Q: The target is the bacterial amino acid/amide ABC transporter ATP-binding protein 2, of the HAAT family.

Target sequence: MTQPVLELRRLRAGYGHRRILNDISLSVEAGEIVALLGRNGAGKSTTLLAIAGFIADVEGEILLDGRPLTGPAHQRARAGTGLVIKGRSLFGSLSVADNLRLCDLAPAALLDIFPELEPRLGVAAGQLSGGEQQMVAVARALLRRPRVVLLDELTFGLSPAMARRVVDAVVSQSRNEGIAVLAVEQHIHIAERIATHAAIVADGEVKLHLRRDELLARAHEVEAIYLGHALDV

Starting nanobody, numbered sequentially: EVQLVESGGGLVQPGGSLTLSCAASGSTFPLSNAAWYRQAPGKKRELVAGIDMLRRTVYADSVKGRFTISRDNAKNSVYLQMNSLRAEDTAVYYCAVRGVGEGFSYHWGQGTLVTVSS

The two are predicted to dock like this:
């Protein structure tokens, strides 16, 4: 029996008494990219944070390679999770090279994914463009060779050309290294470009599962879920 | 909006200790990177210590072994334990944080003055 790399079974999560996730169930296979789609506030980022170990109030099951994934975030990272949050995650006063060394990565390894960053290795990360910072953050997560990488709006704030470059790097690394990817996205066209499957979330629940080849054809159903309309399927 | 309140500054003799606190309000998500910066009169603001979501830390060479940064994710709070204080540590200390999922920029506190003087 083939088991997924990541599996969520009726995941519930919240902050104190406020429940954000009510029922998130999905799986991600090795080398598979699953998009988690929905409006802001639907529970997408909370899903990633719950998997990564940053939410205390979690019910249901999170499985990594068929085994319960529990404990604090640093133990989950050692077990094989990677996380790229929305926004900047680098220390801006450190060089690119030193940001990589902080994570026990040789700075030259960055060039395996983004060779165009060679002239930037000695530059303070805060002096990089937002796109260059995102390239470094993504490479940092992928170079650890995680079992699963969790991406929170990978292309937010990037030019179309930079977004394409970053997406292509993630797709290539997922395919070539067998890394499972769960990517939070808001826009169907980004999911159609990168994902093999999508899970559409509203109100902390998965409302619809679609294959990539169904996304554009059934875009009206996705849009109805975003607007809160009833699903006829 | 995330708002930051620093506390714990004051006057201390050389060799003394202080604990700085920074509490973030207005966010329900954990902080991503957090840091303490300082600025002495006539000098550029400099990084003192940083801590990421996985509690990996970085320190300026001038404070290594004397200062310890820590975080409490449940309270969205960041701390700086300062030991063996020296006159050159005199500065306004600023907390800087980013919230997961709330934006791209550091949020900065108003600063707390630390004076190390006999």
């Amino acid at each position: 029996m083939t088991q997924p790399v990541l599996e969520l079974r009726r995941l519930r999560a919240g902050y104190g008494h406020r429940r954000i996730l009510n029922d998130i169930s999905l799986s991600v296979e090795a080398g598979e990219i699953v998009a988690l789609l929905g409006r802001n506030g639907a529970g997408k980022s909370t899903t990633l944070l719950a998997i990564a170990g940053f939410i205390a109030d979690v019910e249901g099951e999170i499985l990594l390679d068929g085994r319960p994934l529990t404990g604090p975030a640093h133990q989950r990272a050692r077990a094989g999770t990677g996380l790229v949050i929305k926004g900047r995650s680098l220390f801006g006063s450190l060089s690119v090279a030193d940001n990589l060394r902080l994570c026990d990565l040789a700075p030259a390894a960055l060039l395996d994914i983004f060779p165009e960053l060679e002239p930037r290795l000695g530059v303070a990360a805060g002096q990089l463009s937002g796109g260059e910072q995102q390239m470094v953050a993504v490479a940092r997560a992928l170079l650890r060779r995680p079992r699963v990488v969790l991406l929170d709006e990978l292309t937010f704030g990037l030019s179309p050309a930079m977004a394409r470059r970053v997406v292509d790097a993630v797709v290539s690394q997922s395919r070539n290294e067998g890394i499972a990817v769960l990517a939070v996205e808001q826009h169907i066209h980004i999911a159609e470009r990168i994902a093999t499957h999508a899970a559409i979330v509203a109100d902390g629940e998965v409302k619809l599962h679609l294959r990539r080849d169904e996304l554009l054809a059934r875009a009206h159903e996705v849009e109805a879920i975003y607007l809160g309309h009833a699903l006829d399927v | 909006e995330v708002q930051l309140v620093e506390s714990g500054g004051g006057l201390v003799q050389p060799g003394g200790s202080l604990t700085l606190s920074c509490a973030a309000s207005g966010s329900t998500f954990p902080l991503s990177n957090a840091a303490w910066y300082r600025q002495a009169p006539g000098k550029k603001r400099e990084l003192v210590a940083g801590i990421d979501m996985l509690r990996r830390t970085v320190y300026a060479d001038s404070v290594k072994g004397r200062f310890t940064i820590s975080r409490d994710n449940a309270k969205n709070s960041v701390y700086l334990q300062m030991n063996s204080l020296r006159a050159e540590d005199t500065a306004v200390y600023y907390c800087a944080v980013r919230g997961v999922g709330e934006g791209f920029s550091y949020h900065w506190g108003q600063g707390t003055l630390v004076t190390v003087s006999s």

A: Every structure and binding verdict here is a prediction drawn from a modeled interface, not a measurement.

Q: What does A34L in CDR1 do?

A: It is computed to be favorable, and this design becomes the parent. Like alanine, leucine only grazes target Phe91. The gain may be indirect: binder Leu31 now rests on target Leu49 and Phe54, and binder Met53 reaches target Leu83.

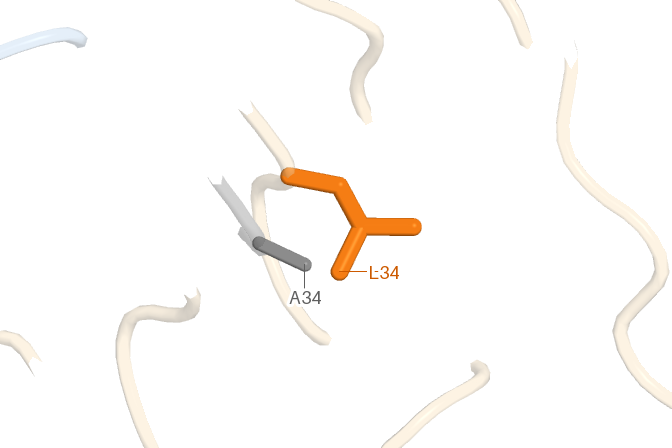
A34L is shown with the old side chain gray and the new one orange; target residues, blue in close-ups, are too distant to appear here. Dashes in these pictures mark polar contacts in a single prediction; only those that persist from model to model count as bonds in the text.

Q: What about N33W, D52W and F104I, one in each CDR?

A: Together they are predicted to be severely damaging, and no reliable binding pose emerges. Two tryptophans may crowd target Phe91, which binder Asn33 and Asp52 both touch in the parent, but no single swap can be blamed.

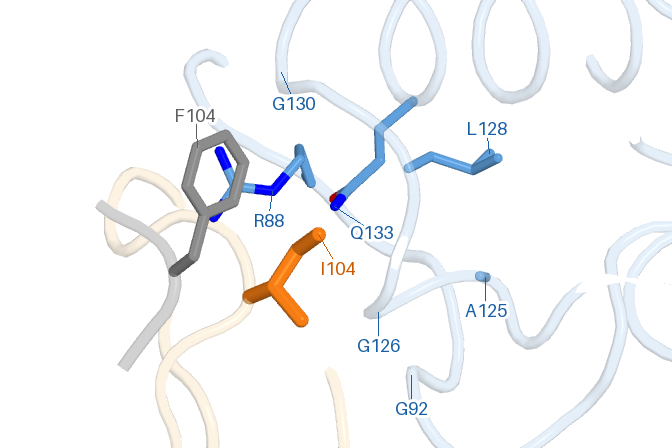
F104I is overlaid on the parent's pose, near target Arg88, Gly130 and Gln133.

Q: And N33L alone?

A: This swap is predicted to be tolerated, leaving the parent in place. Asparagine hydrogen-bonds to the backbone of target Ser89 and Leu90 and touches Phe91. Leucine lies against all three loop residues, so packing apparently makes up for the lost bonds.

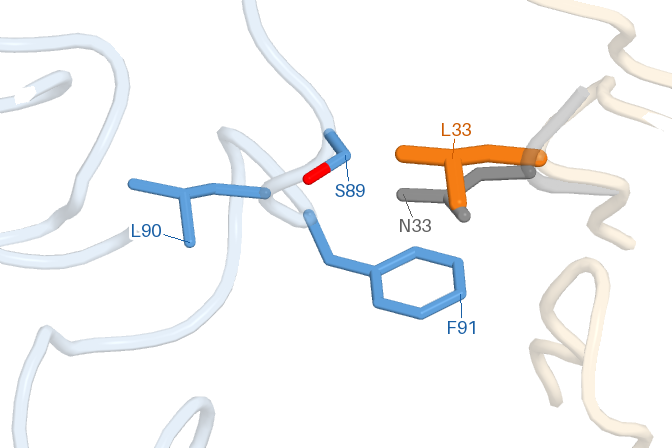
N33L is shown beside target Ser89, Leu90 and Phe91.

Q: How does F104G in CDR3 fare?

A: It is computed to be neutral and is not kept. The ring lies against target Arg88, Gly130 and Gln133, whereas glycine merely brushes Arg88. Those ring contacts seem to add little in this parent.

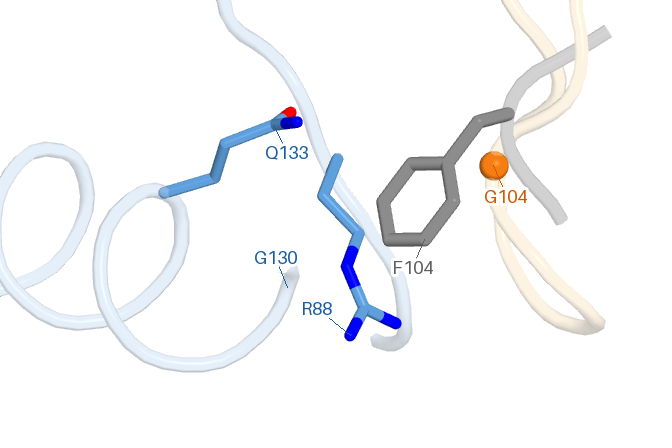
F104G is shown with target Arg88, Gly130 and Gln133.

Q: What happens with V58I in CDR2 and R98Q in CDR3?

A: The pair is predicted to be highly advantageous and gives the new parent. Isoleucine keeps valine's contacts with target Leu94 and Leu102 and adds target Asp98. At binder position 98, arginine's hydrogen bond to target Gln133 gives way to glutamine's bonds with the backbone of Leu90 and Gly92. Binder Asp52 shifts from target Phe91 to Leu102. Fuller packing and an amide suited to the loop backbone could both contribute.

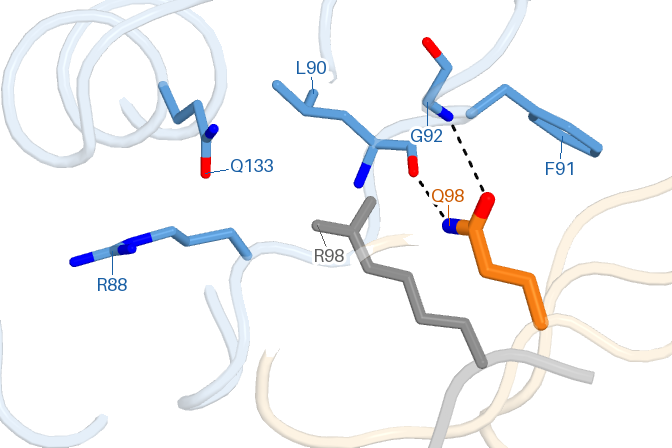
R98Q is shown with target Leu90, Gly92 and Gln133.

Q: What about R55L in CDR2 with Q98N?

A: This design is predicted to be tolerated, but the parent stays. Binder Leu55 touches target His74 without arginine's hydrogen bond, and the shorter Asn98 hardly reaches target Leu90 and Gly92. New packing by framework Tyr37 and Leu47, on target Ser93 and Leu94 respectively, may compensate.

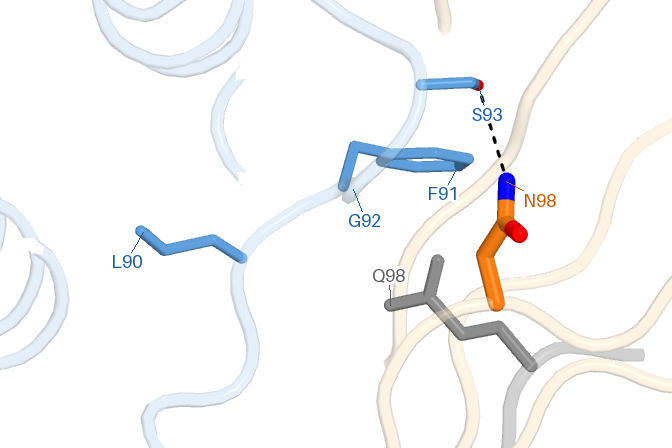
Q98N is shown along the target loop from Leu90 to Ser93.

Q: What does N33D do?

A: It is computed to be unfavorable. Aspartate gains a salt bridge to target Arg88 but gives up the bonds to the Ser89 and Leu90 backbone, and binder Met53, Val100 and Phe104 each lose a contact. Placing a charge against target Phe91 may cost more than the bridge returns.

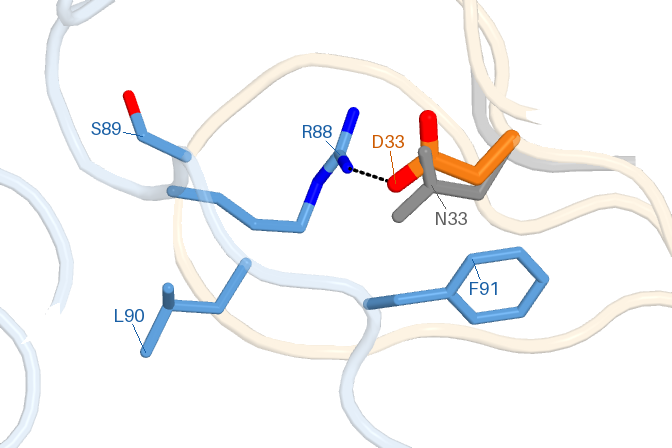
N33D is shown with target Arg88, Ser89, Leu90 and Phe91.

Q: And P30G in CDR1 with D52G and L54Y in CDR2?

A: The combination is computed to be strongly unfavorable, and its placement on the target is uncertain. In the parent, Pro30 skims target Phe54, Asp52 meets target Leu102, and Leu54 sits on target Ala73 and Ala77. The glycines might loosen the loops, or tyrosine might fit poorly; these effects cannot be separated.

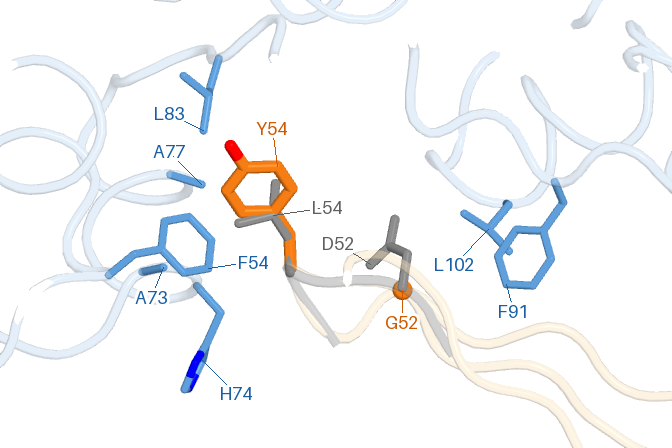
L54Y and D52G are overlaid on the parent's pose, near target Ala73, Ala77, Phe91 and Leu102.

Q: How does L31Y in CDR1 compare with the parent?

A: The swap is predicted to be damaging. Tyrosine touches target Leu49 and Phe54 just as leucine does, so the contacts do not explain the loss.

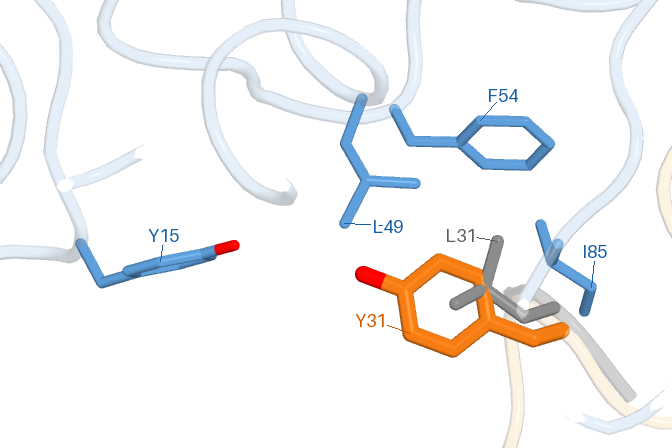
L31Y is shown with target Tyr15, Leu49, Phe54 and Ile85.

Q: And L31W?

A: Tryptophan is also computed to be unfavorable. It keeps leucine's partners and reaches target Ile85, while binder Met53 loses its own contact there. This hydrophobic patch seems to prefer leucine to a large ring.

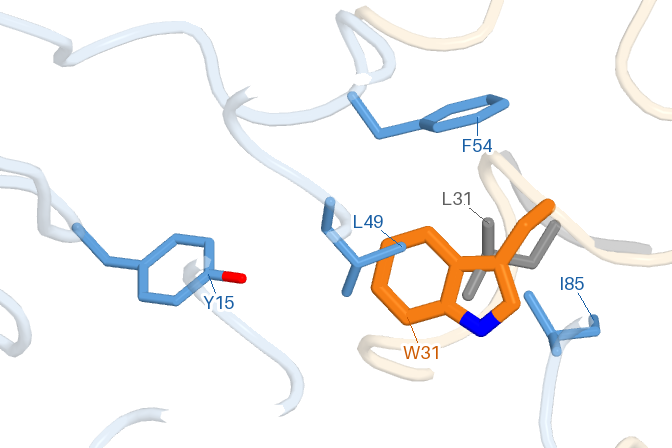
L31W is shown among target Tyr15, Leu49, Phe54 and Ile85.

Q: What comes of N33Q?

A: It is predicted to be damaging. Glutamine retains the contact with target Phe91 and the backbone bond to Ser89, but loses the bond to Leu90. The extra methylene probably moves the amide out of register.

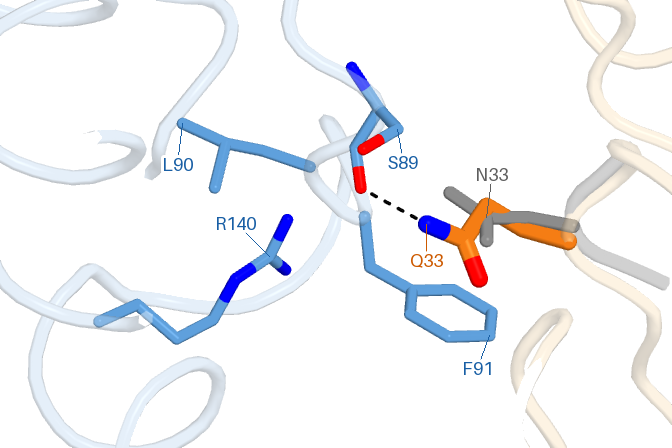
N33Q is shown with target Ser89, Leu90, Phe91 and Arg140.

Q: What about I51F in CDR2?

A: This single swap is predicted to be very damaging, with no dependable pose. Isoleucine has only glancing contact with target Phe91, so the ring may instead disturb the nanobody's own packing beneath CDR2.

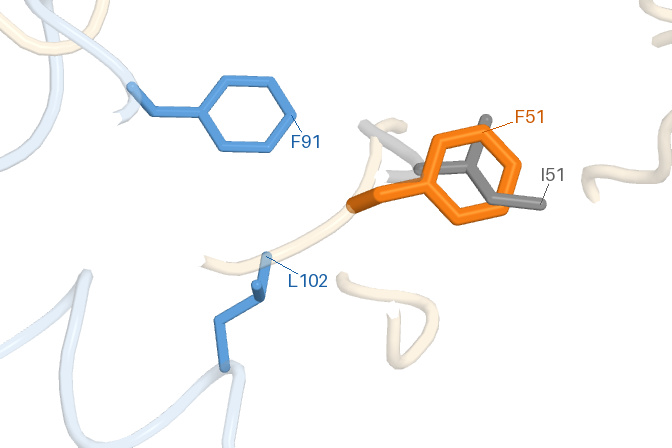
I51F is overlaid on the parent's pose, near target Phe91 and Leu102.

Q: How do N33L, R56N and F104L, one per CDR, fare together?

A: They are computed to be favorable, and all three pass into the new parent. Leu33 again trades backbone bonds for packing. Asn56 keeps target Leu102, loses Cys103, and removes a positive charge near target Arg140. Leu104 holds target Leu90, Gly92, Ala125 and Gln133, releasing Phe91 and Gly126.

Elsewhere, binder Gly101 gains a backbone-to-backbone bond with target Lys86 and binder Leu47 meets target Leu94, though binder Gln98 loses its bond to Gly92. Relief of charge repulsion is plausible, but no swap is isolated in this parent.

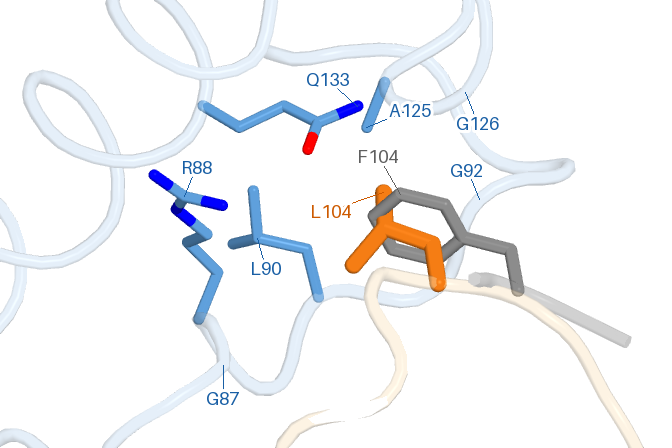
F104L is shown with target Leu90, Gly92, Ala125 and Gln133.

Q: What does L31Y do alongside G50I in CDR2?

A: The design is computed to be unfavorable. Tyr31 adds target Ile85, and Ile50 presses on target Phe91 and Leu94, where glycine scarcely reaches Phe91. However, binder Met53 loses target Leu83 and Ile85, and binder Leu47 loses Leu94. The larger side chains may simply displace their neighbors.

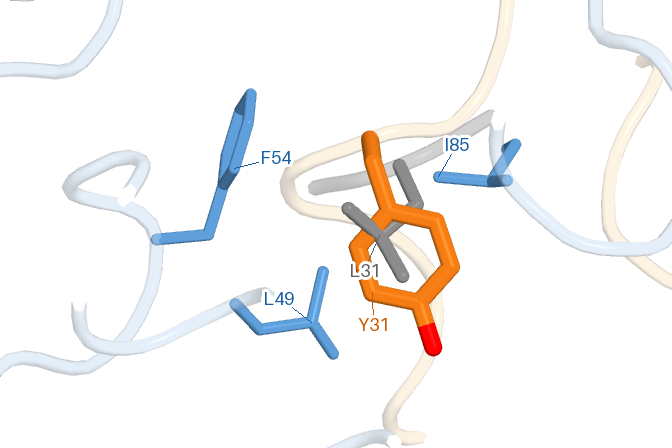
L31Y is shown beside target Leu49, Phe54 and Ile85.

Q: And L54F in CDR2 with Y106L in CDR3?

A: These swaps are predicted to be tolerated and are not carried forward. The new ring keeps target Ala73 and Ala77 and adds target Phe54, His74 and Leu83, while binder position 106 loses its faint touch on Phe91. More contacts bring no clear net gain.

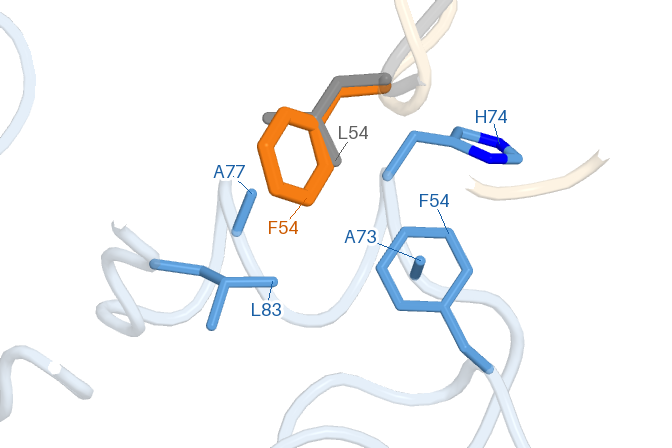
L54F is shown with target Phe54, Ala73, His74, Ala77 and Leu83.

Q: What is the effect of R55D in CDR2?

A: It is computed to be strongly unfavorable. Aspartate hydrogen-bonds to target His74, which arginine only brushes in this parent. Yet binder Leu31 leaves target Leu49 and Phe54, and binder Leu47 leaves Leu94. The charge reversal may shift the nanobody at the expense of hydrophobic packing.

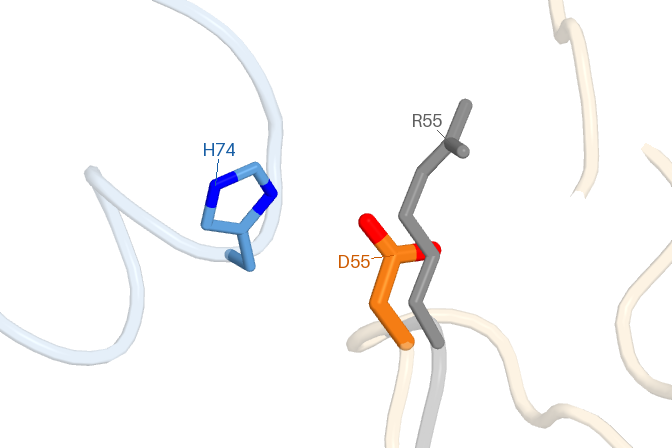
R55D is shown beside target His74.

Q: Which design is best overall?

A: The one carrying N33L, A34L, R56N, V58I, R98Q and F104L. It is predicted to bind far better than the start, with a confidently modeled interface.

Its sequence: EVQLVESGGGLVQPGGSLTLSCAASGSTFPLSLLAWYRQAPGKKRELVAGIDMLRNTIYADSVKGRFTISRDNAKNSVYLQMNSLRAEDTAVYYCAVQGVGEGLSYHWGQGTLVTVSS

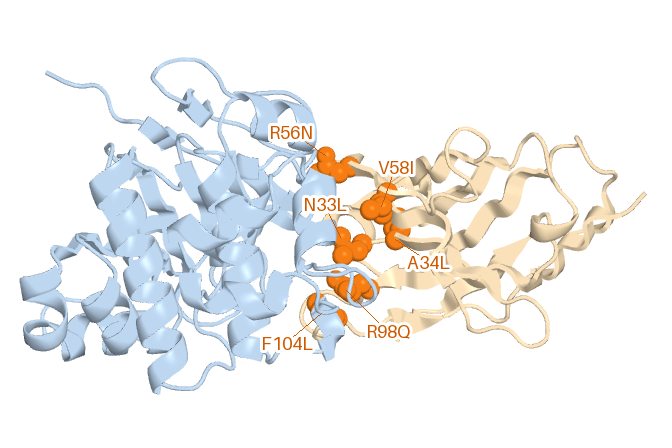
The final complex is shown with the target pale blue, the binder pale orange and the changed side chains as orange spheres.

Q: What does this target want from a binder?

A: The predictions favor medium-sized aliphatic side chains around the target loop from Ser89 to Leu94. Binder Leu33 covers Ser89 to Phe91, binder Leu104 meets Leu90 and Gly92, and binder Leu47 and Ile58 share Leu94. On a second patch, binder Leu31, Met53 and Val100 cover target Leu49, Phe54, Leu83 and Ile85, perhaps helped indirectly by binder Leu34. Binder Leu54 rests on the helix bearing Ala73 and Ala77.

The favored polar contacts are uncharged: binder Gln98 and Gly101 bond to the target backbone, and binder Tyr37 to Ser93. A neutral residue at binder position 56 may suit the nearby target Arg140.

The predictions argue against tyrosine or tryptophan at binder position 31, aspartate or glutamine at 33, phenylalanine at 51 and aspartate at 55. They also caution against gaining a salt bridge or hydrogen bond at the price of established hydrophobic packing.